# Mutating a nanobody against an SKP1-like protein

The target was an SKP1-like protein from Thalictroideae.

Target sequence: MVEKKFLTLRTSDGETFKVEEDVILQSETIKQLVEDGCGDGQIPLANVTGNILTMVIEYCKYHLGNKKLGEEIKDWDDKFIDVDQKIIFDVILAANYMNIKGLLDLACVKISKMISGKPVPEIRKILGIEIHGFSEEEEEENRRWNLWAYED

Starting nanobody, numbered sequentially rather than by an antibody scheme: QVQLVESGGGLVQAGDSLRLSCAASGRSVSRYAMGWFRQALGKEREFVAVILRYIGRTYYTDSVKGRFTISRDNAKNTVYLQMNSLKPEDTAVYYCARSDEALSDFSMKESEVDYWGQGTQVTVSS

Modelled complex:
């Protein structure tokens, strides 16, 4: 009888996830924690919420171990990351924190495509001026001081 | 104790539509993977549809794609299965299922189900 080993992850918003070890060891961060003997009990994930961790685990499960055709992987990846830009940014932060290179690359390419050819005000909106809380009045003032795009 | 109560089954003719409901007790259904299985007479119970927790991505078995839609209403703590263009082959007892686990292949396996409903009969006559 083969038993699957599981790890327990605790998200920043307090949700608990039981996940197969081999799935989540695609995170170099988690892999190092387990190798250091810190894999018993709940592994806290600062700055990763439950909804984002769900996406991280979905990605890791799909990419676990199987030989797949490159077109098949690309089609799946494209559908997987076809989500709202706020979610893509959270995925970027989570993939970077958890050191999941494939996921980080996928999310960054998606953002690159979304900003391609757009005027600067629209790019700022996509890249998160709203996340940092600047109002349109604050943006106009910052533009005057050239805080956003230094040529120096 | 988690309870899942299905309703909305019945006898219909081929081509008709039905909507199944699964009322859940306890924490919001959005926190879990919620799904539908079905079991035809003399056959093993099979996966039909799943809605994943939080963002709510949906996945379907091939025989129902384009005809069935799983959805949820978090305010009523209820999961739905809208079944359109019903076929006699869809005749089965339909079960609501909840999984607390991360799912392995974007379909819910019986081994991953933590809670089952009692089932509701759907019969599609030709």
């Amino acid at each position: 009888m083969v038993e699957k080993k599981f790890l327990t992850l605790r998200t920043s918003d307090g949700e608990t996830f039981k996940v197969e070890e081999d799935v989540i060891l695609q995170s170099e961060t988690i892999k190092q924690l387990v190798e250091d003997g810190c894999g018993d009990g709940q592994i806290p994930l600062a700055n990763v919420t439950g909804n984002i961790l769900t996406m991280v685990i979905e990605y890791c499960k799909y990419h676990l171990g199987n030989k797949k055709l490159g077109e098949e992987i690309k089609d799946w990846d494209d559908k997987f990351i076809d989500v709202d830009q706020k979610i893509i940014f959270d995925v970027i932060l989570a993939a970077n924190y958890m050191n999941i290179k494939g996921l980080l690359d996928l999310a960054c390419v998606k953002i690159s495509k979304m900003i391609s050819g757009k005027p600067v005000p629209e790019i700022r909106k996509i890249l998160g001026i709203e996340i940092h809380g600047f109002s349109e009045e604050e943006e106009e003032e910052n533009r005057r001081w050239n805080l956003w795009a230094y040529e120096d | 104790q988690v309870q899942l109560v299905e309703s909305g089954g019945g006898l219909v003719q081929a081509g008709d539509s039905l909507r199944l409901s699964c009322a859940a007790s306890g924490r919001s259904v959005s926190r879990y993977a919620m799904g539908w299985f079905r079991q035809a007479l003399g056959k093993e119970r099979e996966f039909v549809a799943v809605i994943l927790r939080y963002i709510g991505r949906t996945y379907y078995t091939d025989s129902v794609k384009g005809r069935f839609t799983i959805s949820r209403d978090n305010a009523k703590n209820t999961v739905y299965l809208q079944m359109n263009s019903l076929k006699p082959e869809d005749t089965a007892v339909y079960y609501c299922a909840r999984s607390d686990e991360a799912l392995s292949d974007f379909s819910m396996k019986e081994s991953e189900v933590d809670y089952w409903g009692q089932g509701t009969q759907v019969t599609v006559s030709s």

All structures and binding effects here came from computation, not experiment.

## Round 1: p.Arg31Asn and p.Tyr54Asp

These mutations removed a positive charge from the nanobody's CDR1 and swapped a CDR2 aromatic ring for an acid. The starting design had no reliable binding pose, so neither old residue had assignable contacts. The pair was predicted to weaken binding and was dropped. The variant could not be placed either, leaving no structural explanation.

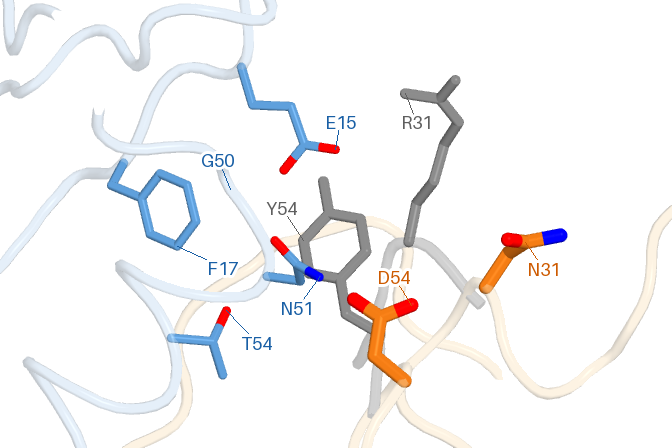
Mutations p.Arg31Asn and p.Tyr54Asp, with old side chains gray, new ones orange, and target Glu15, Phe17, Gly50, Asn51 and Thr54 blue. Here and below, any dashes link polar atoms that lie close in one sampled model; the text counts only contacts that most of the models share.

## Round 2: p.Ala102Val and p.Ser104Thr

Two small CDR3 residues, also without known partners, became beta-branched. This was predicted to improve binding, and the variant became the incumbent. A defined pose emerged, with Val102 against target Thr54, Ile57 and Glu58 and its backbone hydrogen-bonded to target Lys61. Thr104 rested on target Glu58 and Lys61. The added methyl groups probably fitted this helical surface better, though neither mutation was tested alone.

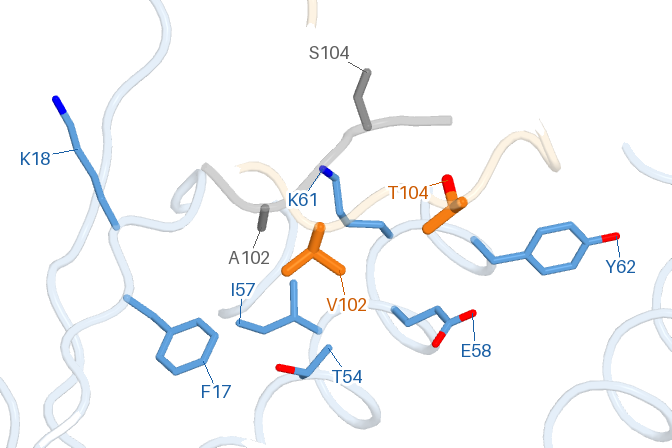
Mutations p.Ala102Val and p.Ser104Thr with target Thr54, Ile57, Glu58, Lys61 and Tyr62.

## Round 3: p.Arg31Lys

Arg31 in CDR1 formed a salt bridge with target Glu15. Replacing it with lysine was predicted to be neutral, so arginine stayed. Lys31 lay against the same glutamate and kept the bridge, suggesting that either positive side chain could serve.

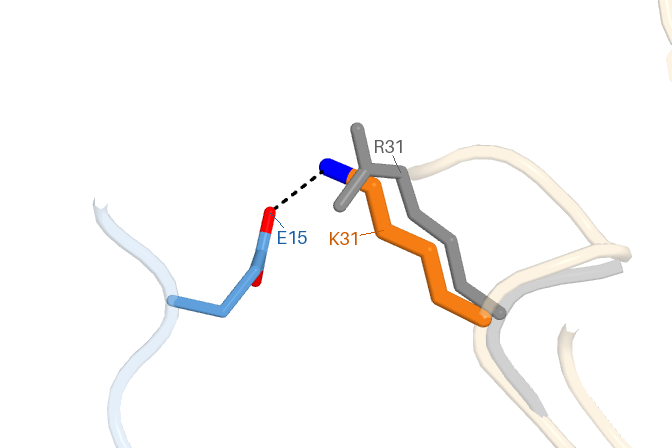
Mutation p.Arg31Lys beside target Glu15.

## Round 4: p.Arg31His and p.Arg57Asn

Arg31, the partner of target Glu15, changed along with Arg57 in CDR2. The latter bridged to target Glu58, touched target Phe80 and hydrogen-bonded to that residue's backbone. The combination was predicted to be deleterious and was discarded. No dependable pose remained, plausibly because two shorter, largely uncharged residues could not replace the salt bridges.

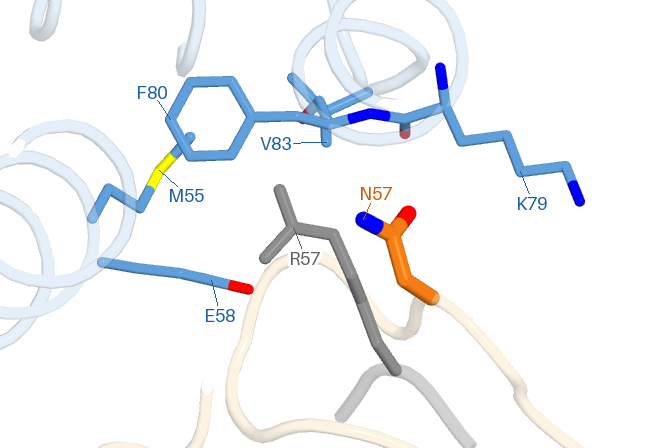
Mutation p.Arg57Asn with target Met55, Glu58, Lys79, Phe80 and Val83.

## Round 5: p.Arg57Thr and p.Tyr59Leu

Arg57, which engaged target Glu58 and Phe80, was now replaced together with Tyr59, a CDR2 residue with no consistent contact. Binding was predicted to weaken sharply, and the incumbent stood. Again the nanobody lacked a settled position. Loss of the long, charged arginine was a likely cause, although a cost from losing the tyrosine could not be excluded.

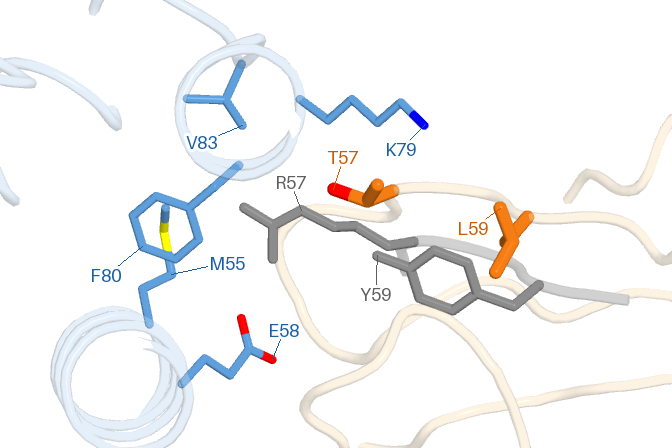
Mutations p.Arg57Thr and p.Tyr59Leu near target Met55, Glu58, Lys79 and Phe80.

## Round 6: p.Leu52Lys

Leu52 in CDR2 only grazed target Glu58. Lysine here was predicted to strengthen binding and was carried forward. It formed a salt bridge with Glu58, while Thr104 gained contact with target Tyr62. The likely benefit came from giving an acidic target residue a complementary charge where there had been only hydrocarbon.

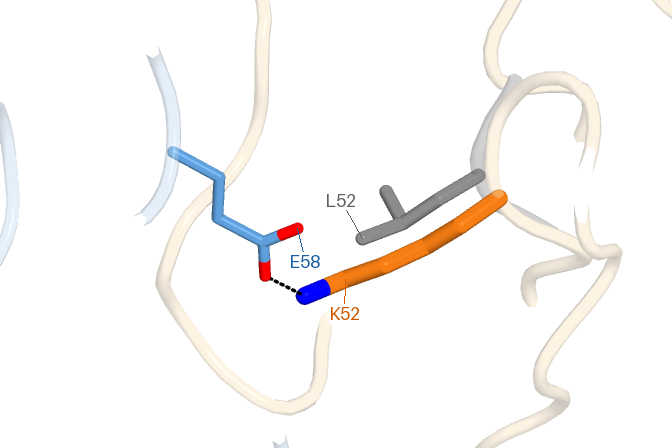
Mutation p.Leu52Lys beside target Glu58.

## Round 7: p.Ile55Lys and p.Thr104Leu

Ile55 in CDR2 sat against target Met55 and Ile87. Thr104 touched target Glu58, Lys61 and Tyr62, and its backbone hydrogen-bonded to target Trp76. The mutations were predicted to impair binding severely and were rejected. The pose became uncertain. A charge beside hydrophobic residues could have been responsible, as could leucine's different shape at 104.

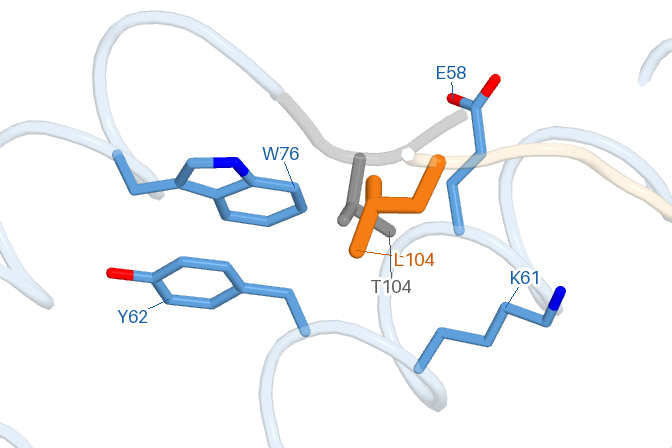
Mutation p.Thr104Leu among target Glu58, Lys61, Tyr62 and Trp76.

## Round 8: p.Phe106Asp

The ring of Phe106 in CDR3 leaned on target Trp76 and Lys79. Aspartate was predicted to be beneficial and entered the incumbent. Yet Asp106 made no lasting contact, while Arg57 lost its bridge to target Glu58 and gained a hydrogen bond to the backbone of target Asp82. These contacts did not clearly explain the gain.

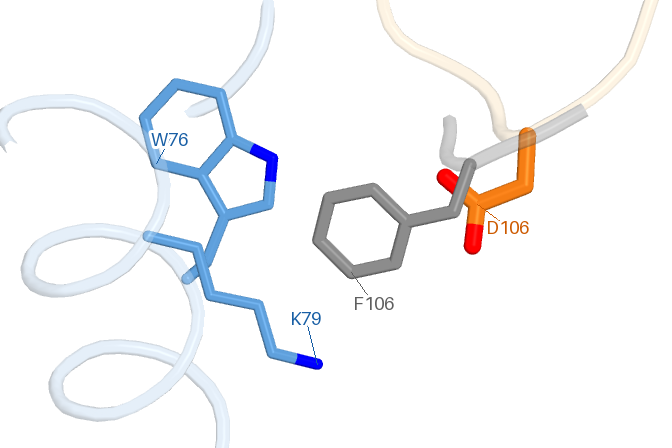
Mutation p.Phe106Asp with target Trp76 and Lys79.

## Round 9: p.Ile55Gly and p.Asp106Phe

The nanobody's Ile55, then touching target Met55, lost its side chain, and the unengaged Asp106 reverted to phenylalanine. Together they were predicted to improve binding, and both were kept.

The Gly55 backbone hydrogen-bonded to target Asn51, and Phe106 met target Trp76, Lys79 and Phe80. Tyr54 gained packing against target Glu15 and Phe17, as did Lys52 against target Glu58, while Arg57 let go of target Lys79 and Phe80. Glycine may have let CDR2 settle differently, but its contribution was not isolated.

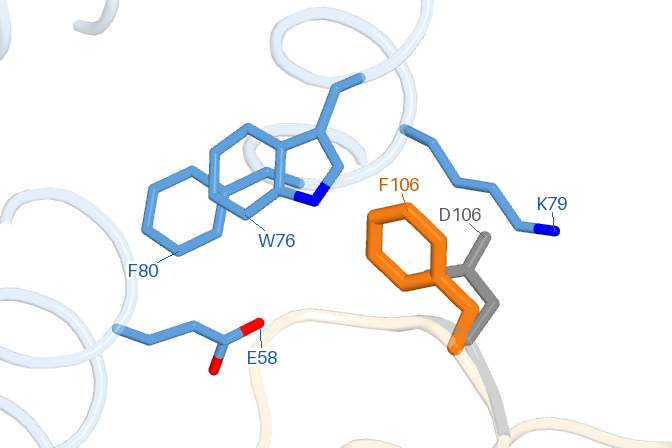
Mutation p.Asp106Phe with target Glu58, Trp76, Lys79 and Phe80, the old binder laid onto the new pose.

## Round 10: p.Tyr54Trp and p.Gly55Leu

Both CDR2 residues grew. Tyr54 had contacted target Glu15, Phe17, Gly50 and Asn51, hydrogen-bonding to the glutamate, and the Gly55 backbone had bonded to Asn51. The pair was predicted to be strongly deleterious and was not retained.

Trp54 lost the hydrogen bond and the Phe17 contact. Leu55 reached target Asn51, Met55 and Ile87 but lacked the backbone bond, and Lys52, Arg57 and Tyr59 each lost some packing. Since isoleucine had been accommodated at 55 earlier, the combined bulk may have displaced the loop.

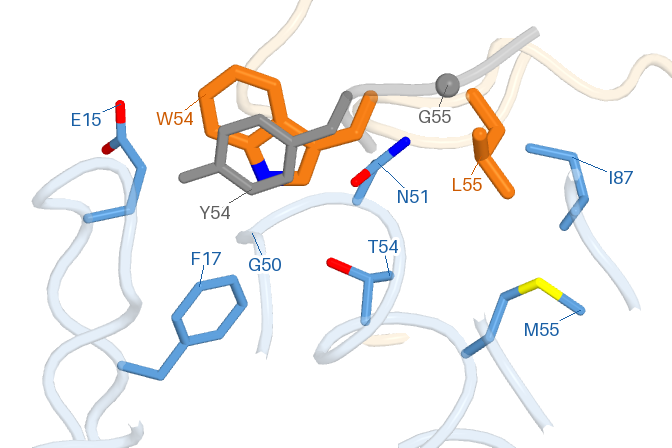
Mutations p.Tyr54Trp and p.Gly55Leu with target Glu15, Phe17, Asn51, Met55 and Ile87.

## Round 11: p.Thr104Leu and p.Phe106Met

Thr104 lay against target Lys61 and Tyr62 with its backbone bonded to target Trp76, while Phe106 covered target Trp76, Lys79 and Phe80. These mutations were predicted to weaken binding greatly, leaving the incumbent in place.

Leu104 kept only Lys61, Met106 lost Phe80, and Tyr54 shifted from target Glu15 and Phe17 toward target Ile52, Met55 and Ile87. Leucine at 104 had now appeared in two large setbacks, suggesting a poor fit, though always alongside another mutation.

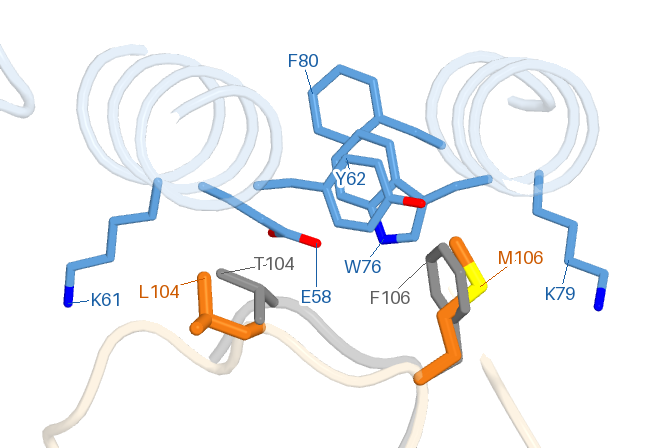
Mutations p.Thr104Leu and p.Phe106Met with target Lys61, Tyr62, Trp76, Lys79 and Phe80.

## Round 12: p.Val102Ser and p.Phe106His

Two hydrophobic CDR3 residues became polar. Val102 had nestled against target Ile57, Glu58 and Lys61, and Phe106 against target Trp76, Lys79 and Phe80. The change was predicted to impair binding badly and was set aside. The variant had no trustworthy pose. Because position 106 had previously accepted aspartate, lost valine packing seemed the likelier cause.

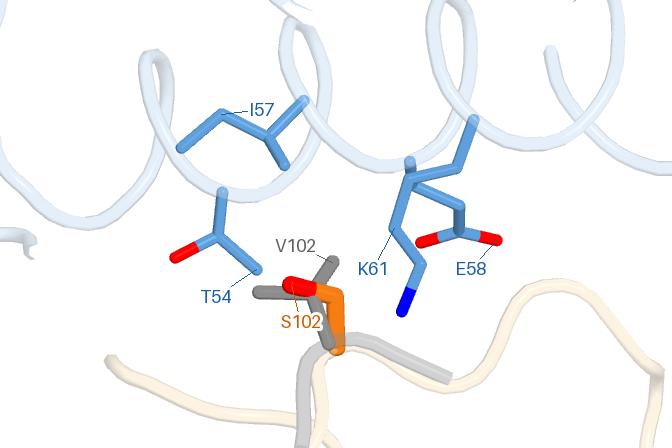
Mutation p.Val102Ser with target Thr54, Ile57, Glu58 and Lys61, the variant laid onto the earlier design's pose.

## Round 13: p.Leu103Phe

Leu103 in CDR3 made only glancing contact with target Glu58. Phenylalanine was predicted to leave binding about the same and was not adopted. Its ring was equally peripheral. Val102 gained target Thr54, but Tyr54 and Gly55 lost their hydrogen bonds to target Glu15 and Asn51, so the shifts may have offset each other.

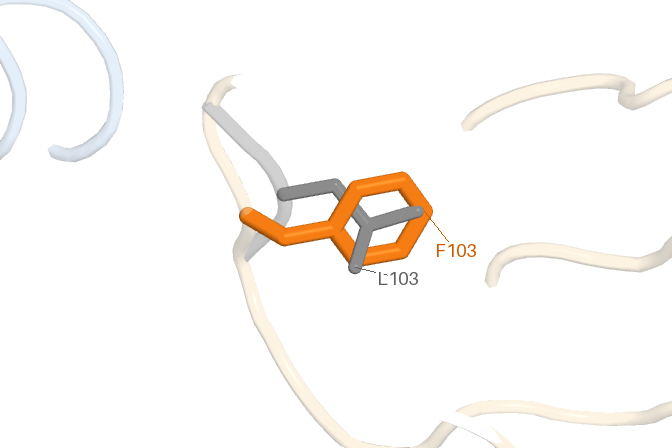
Mutation p.Leu103Phe, with no target residue close enough to draw.

## Round 14: p.Arg53Met and p.Thr104Ile

Arg53 in CDR2 touched target Thr54, and Thr104 engaged target Lys61, Tyr62 and Trp76. The predicted effect was neutral, so the incumbent remained. Met53 preserved the Thr54 contact, and Ile104 kept threonine's partners while adding target Glu58. Isoleucine shares threonine's beta branch and leucine does not, hinting that shape mattered more here than the hydroxyl.

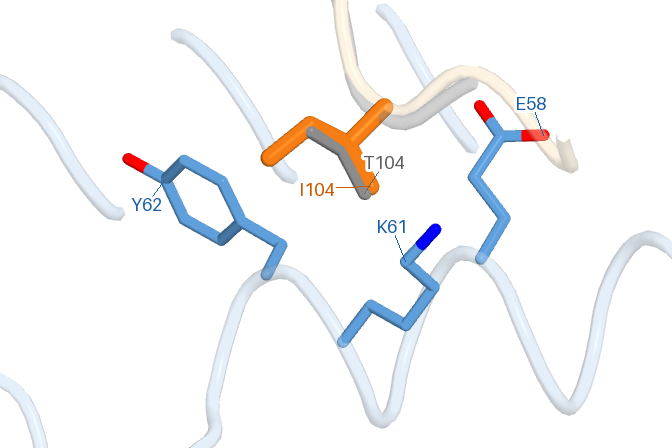
Mutation p.Thr104Ile with target Glu58, Lys61 and Tyr62.

## Round 15: p.Ser107Glu

Ser107 in CDR3 had no persistent partner on the target. Glutamate was predicted to be neutral and was left out. It found no partner either, which probably explained why the added charge mattered little.

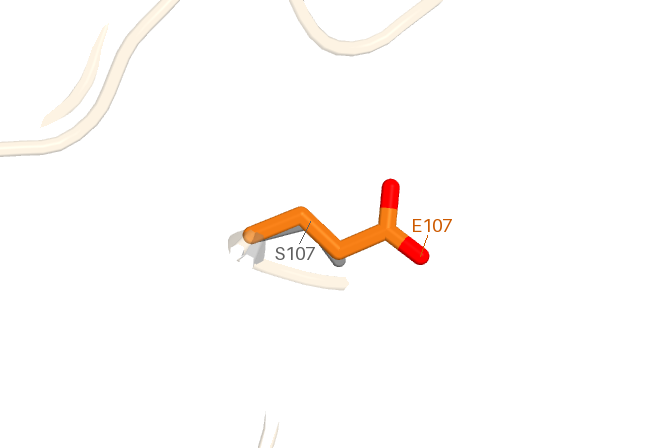
Mutation p.Ser107Glu, with no target residue near enough to show.

## Round 16: p.Leu103Phe and p.Asp105Gly

Leu103, which brushed target Glu58, changed together with Asp105, a CDR3 residue without stable contacts. The pair was predicted to strengthen binding and was accepted.

Neither new residue gained a contact. Instead, Arg53 formed a salt bridge with target Glu15 and a hydrogen bond with target Asn51, while Tyr54 left target Glu15 and Phe17 and gained target Ile52. Since p.Leu103Phe alone had been neutral, the gain apparently required Gly105, alone or with Phe103. Extra backbone freedom or removal of a negative charge may have helped indirectly.

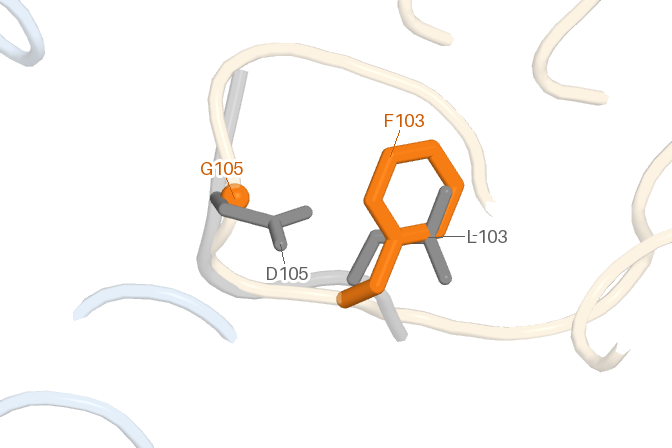
Mutations p.Leu103Phe and p.Asp105Gly, with no target residue close enough to draw.

## The resulting design and what the target wants

Round 16 gave the best design, predicted to bind far better than the start. It carried p.Leu52Lys, p.Ile55Gly, p.Ala102Val, p.Leu103Phe, p.Ser104Thr and p.Asp105Gly.

Final sequence: QVQLVESGGGLVQAGDSLRLSCAASGRSVSRYAMGWFRQALGKEREFVAVIKRYGGRTYYTDSVKGRFTISRDNAKNTVYLQMNSLKPEDTAVYYCARSDEVFTGFSMKESEVDYWGQGTQVTVSS

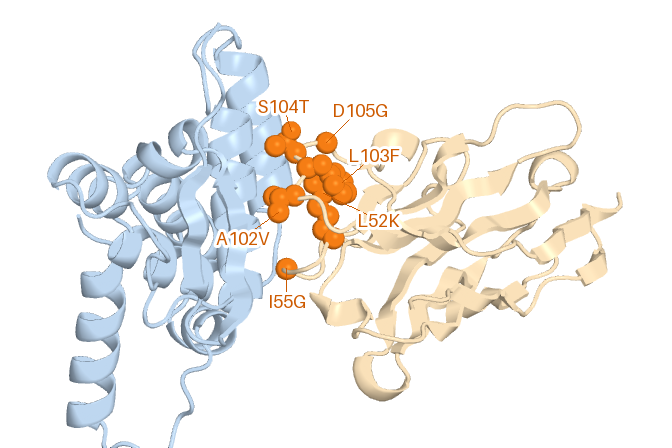
The final complex, with the target pale blue, the binder pale orange and side chains that differ from the start as orange spheres.

The predictions favored positive side chains facing the target's glutamates: Arg31 (or lysine) and Arg53 at Glu15, and Lys52 and Arg57 at Glu58. They also favored tyrosine at nanobody position 54 with glycine beside it. That tyrosine finished against target Asn51, Ile52, Met55 and Ile87, hydrogen-bonded to target Asp90.

In CDR3, they favored beta-branched residues along the target helix spanning Thr54 to Tyr62, with valine at 102 and threonine or isoleucine at 104, supported by Gly105 alongside Phe103. Phe106 covered target Trp76 and Lys79, although a ring there was not always preferred.

The changes to avoid, all inferred from paired mutations, were short uncharged residues at 31 and 57, added bulk across 54 and 55, lysine at 55, serine at 102 and leucine at 104.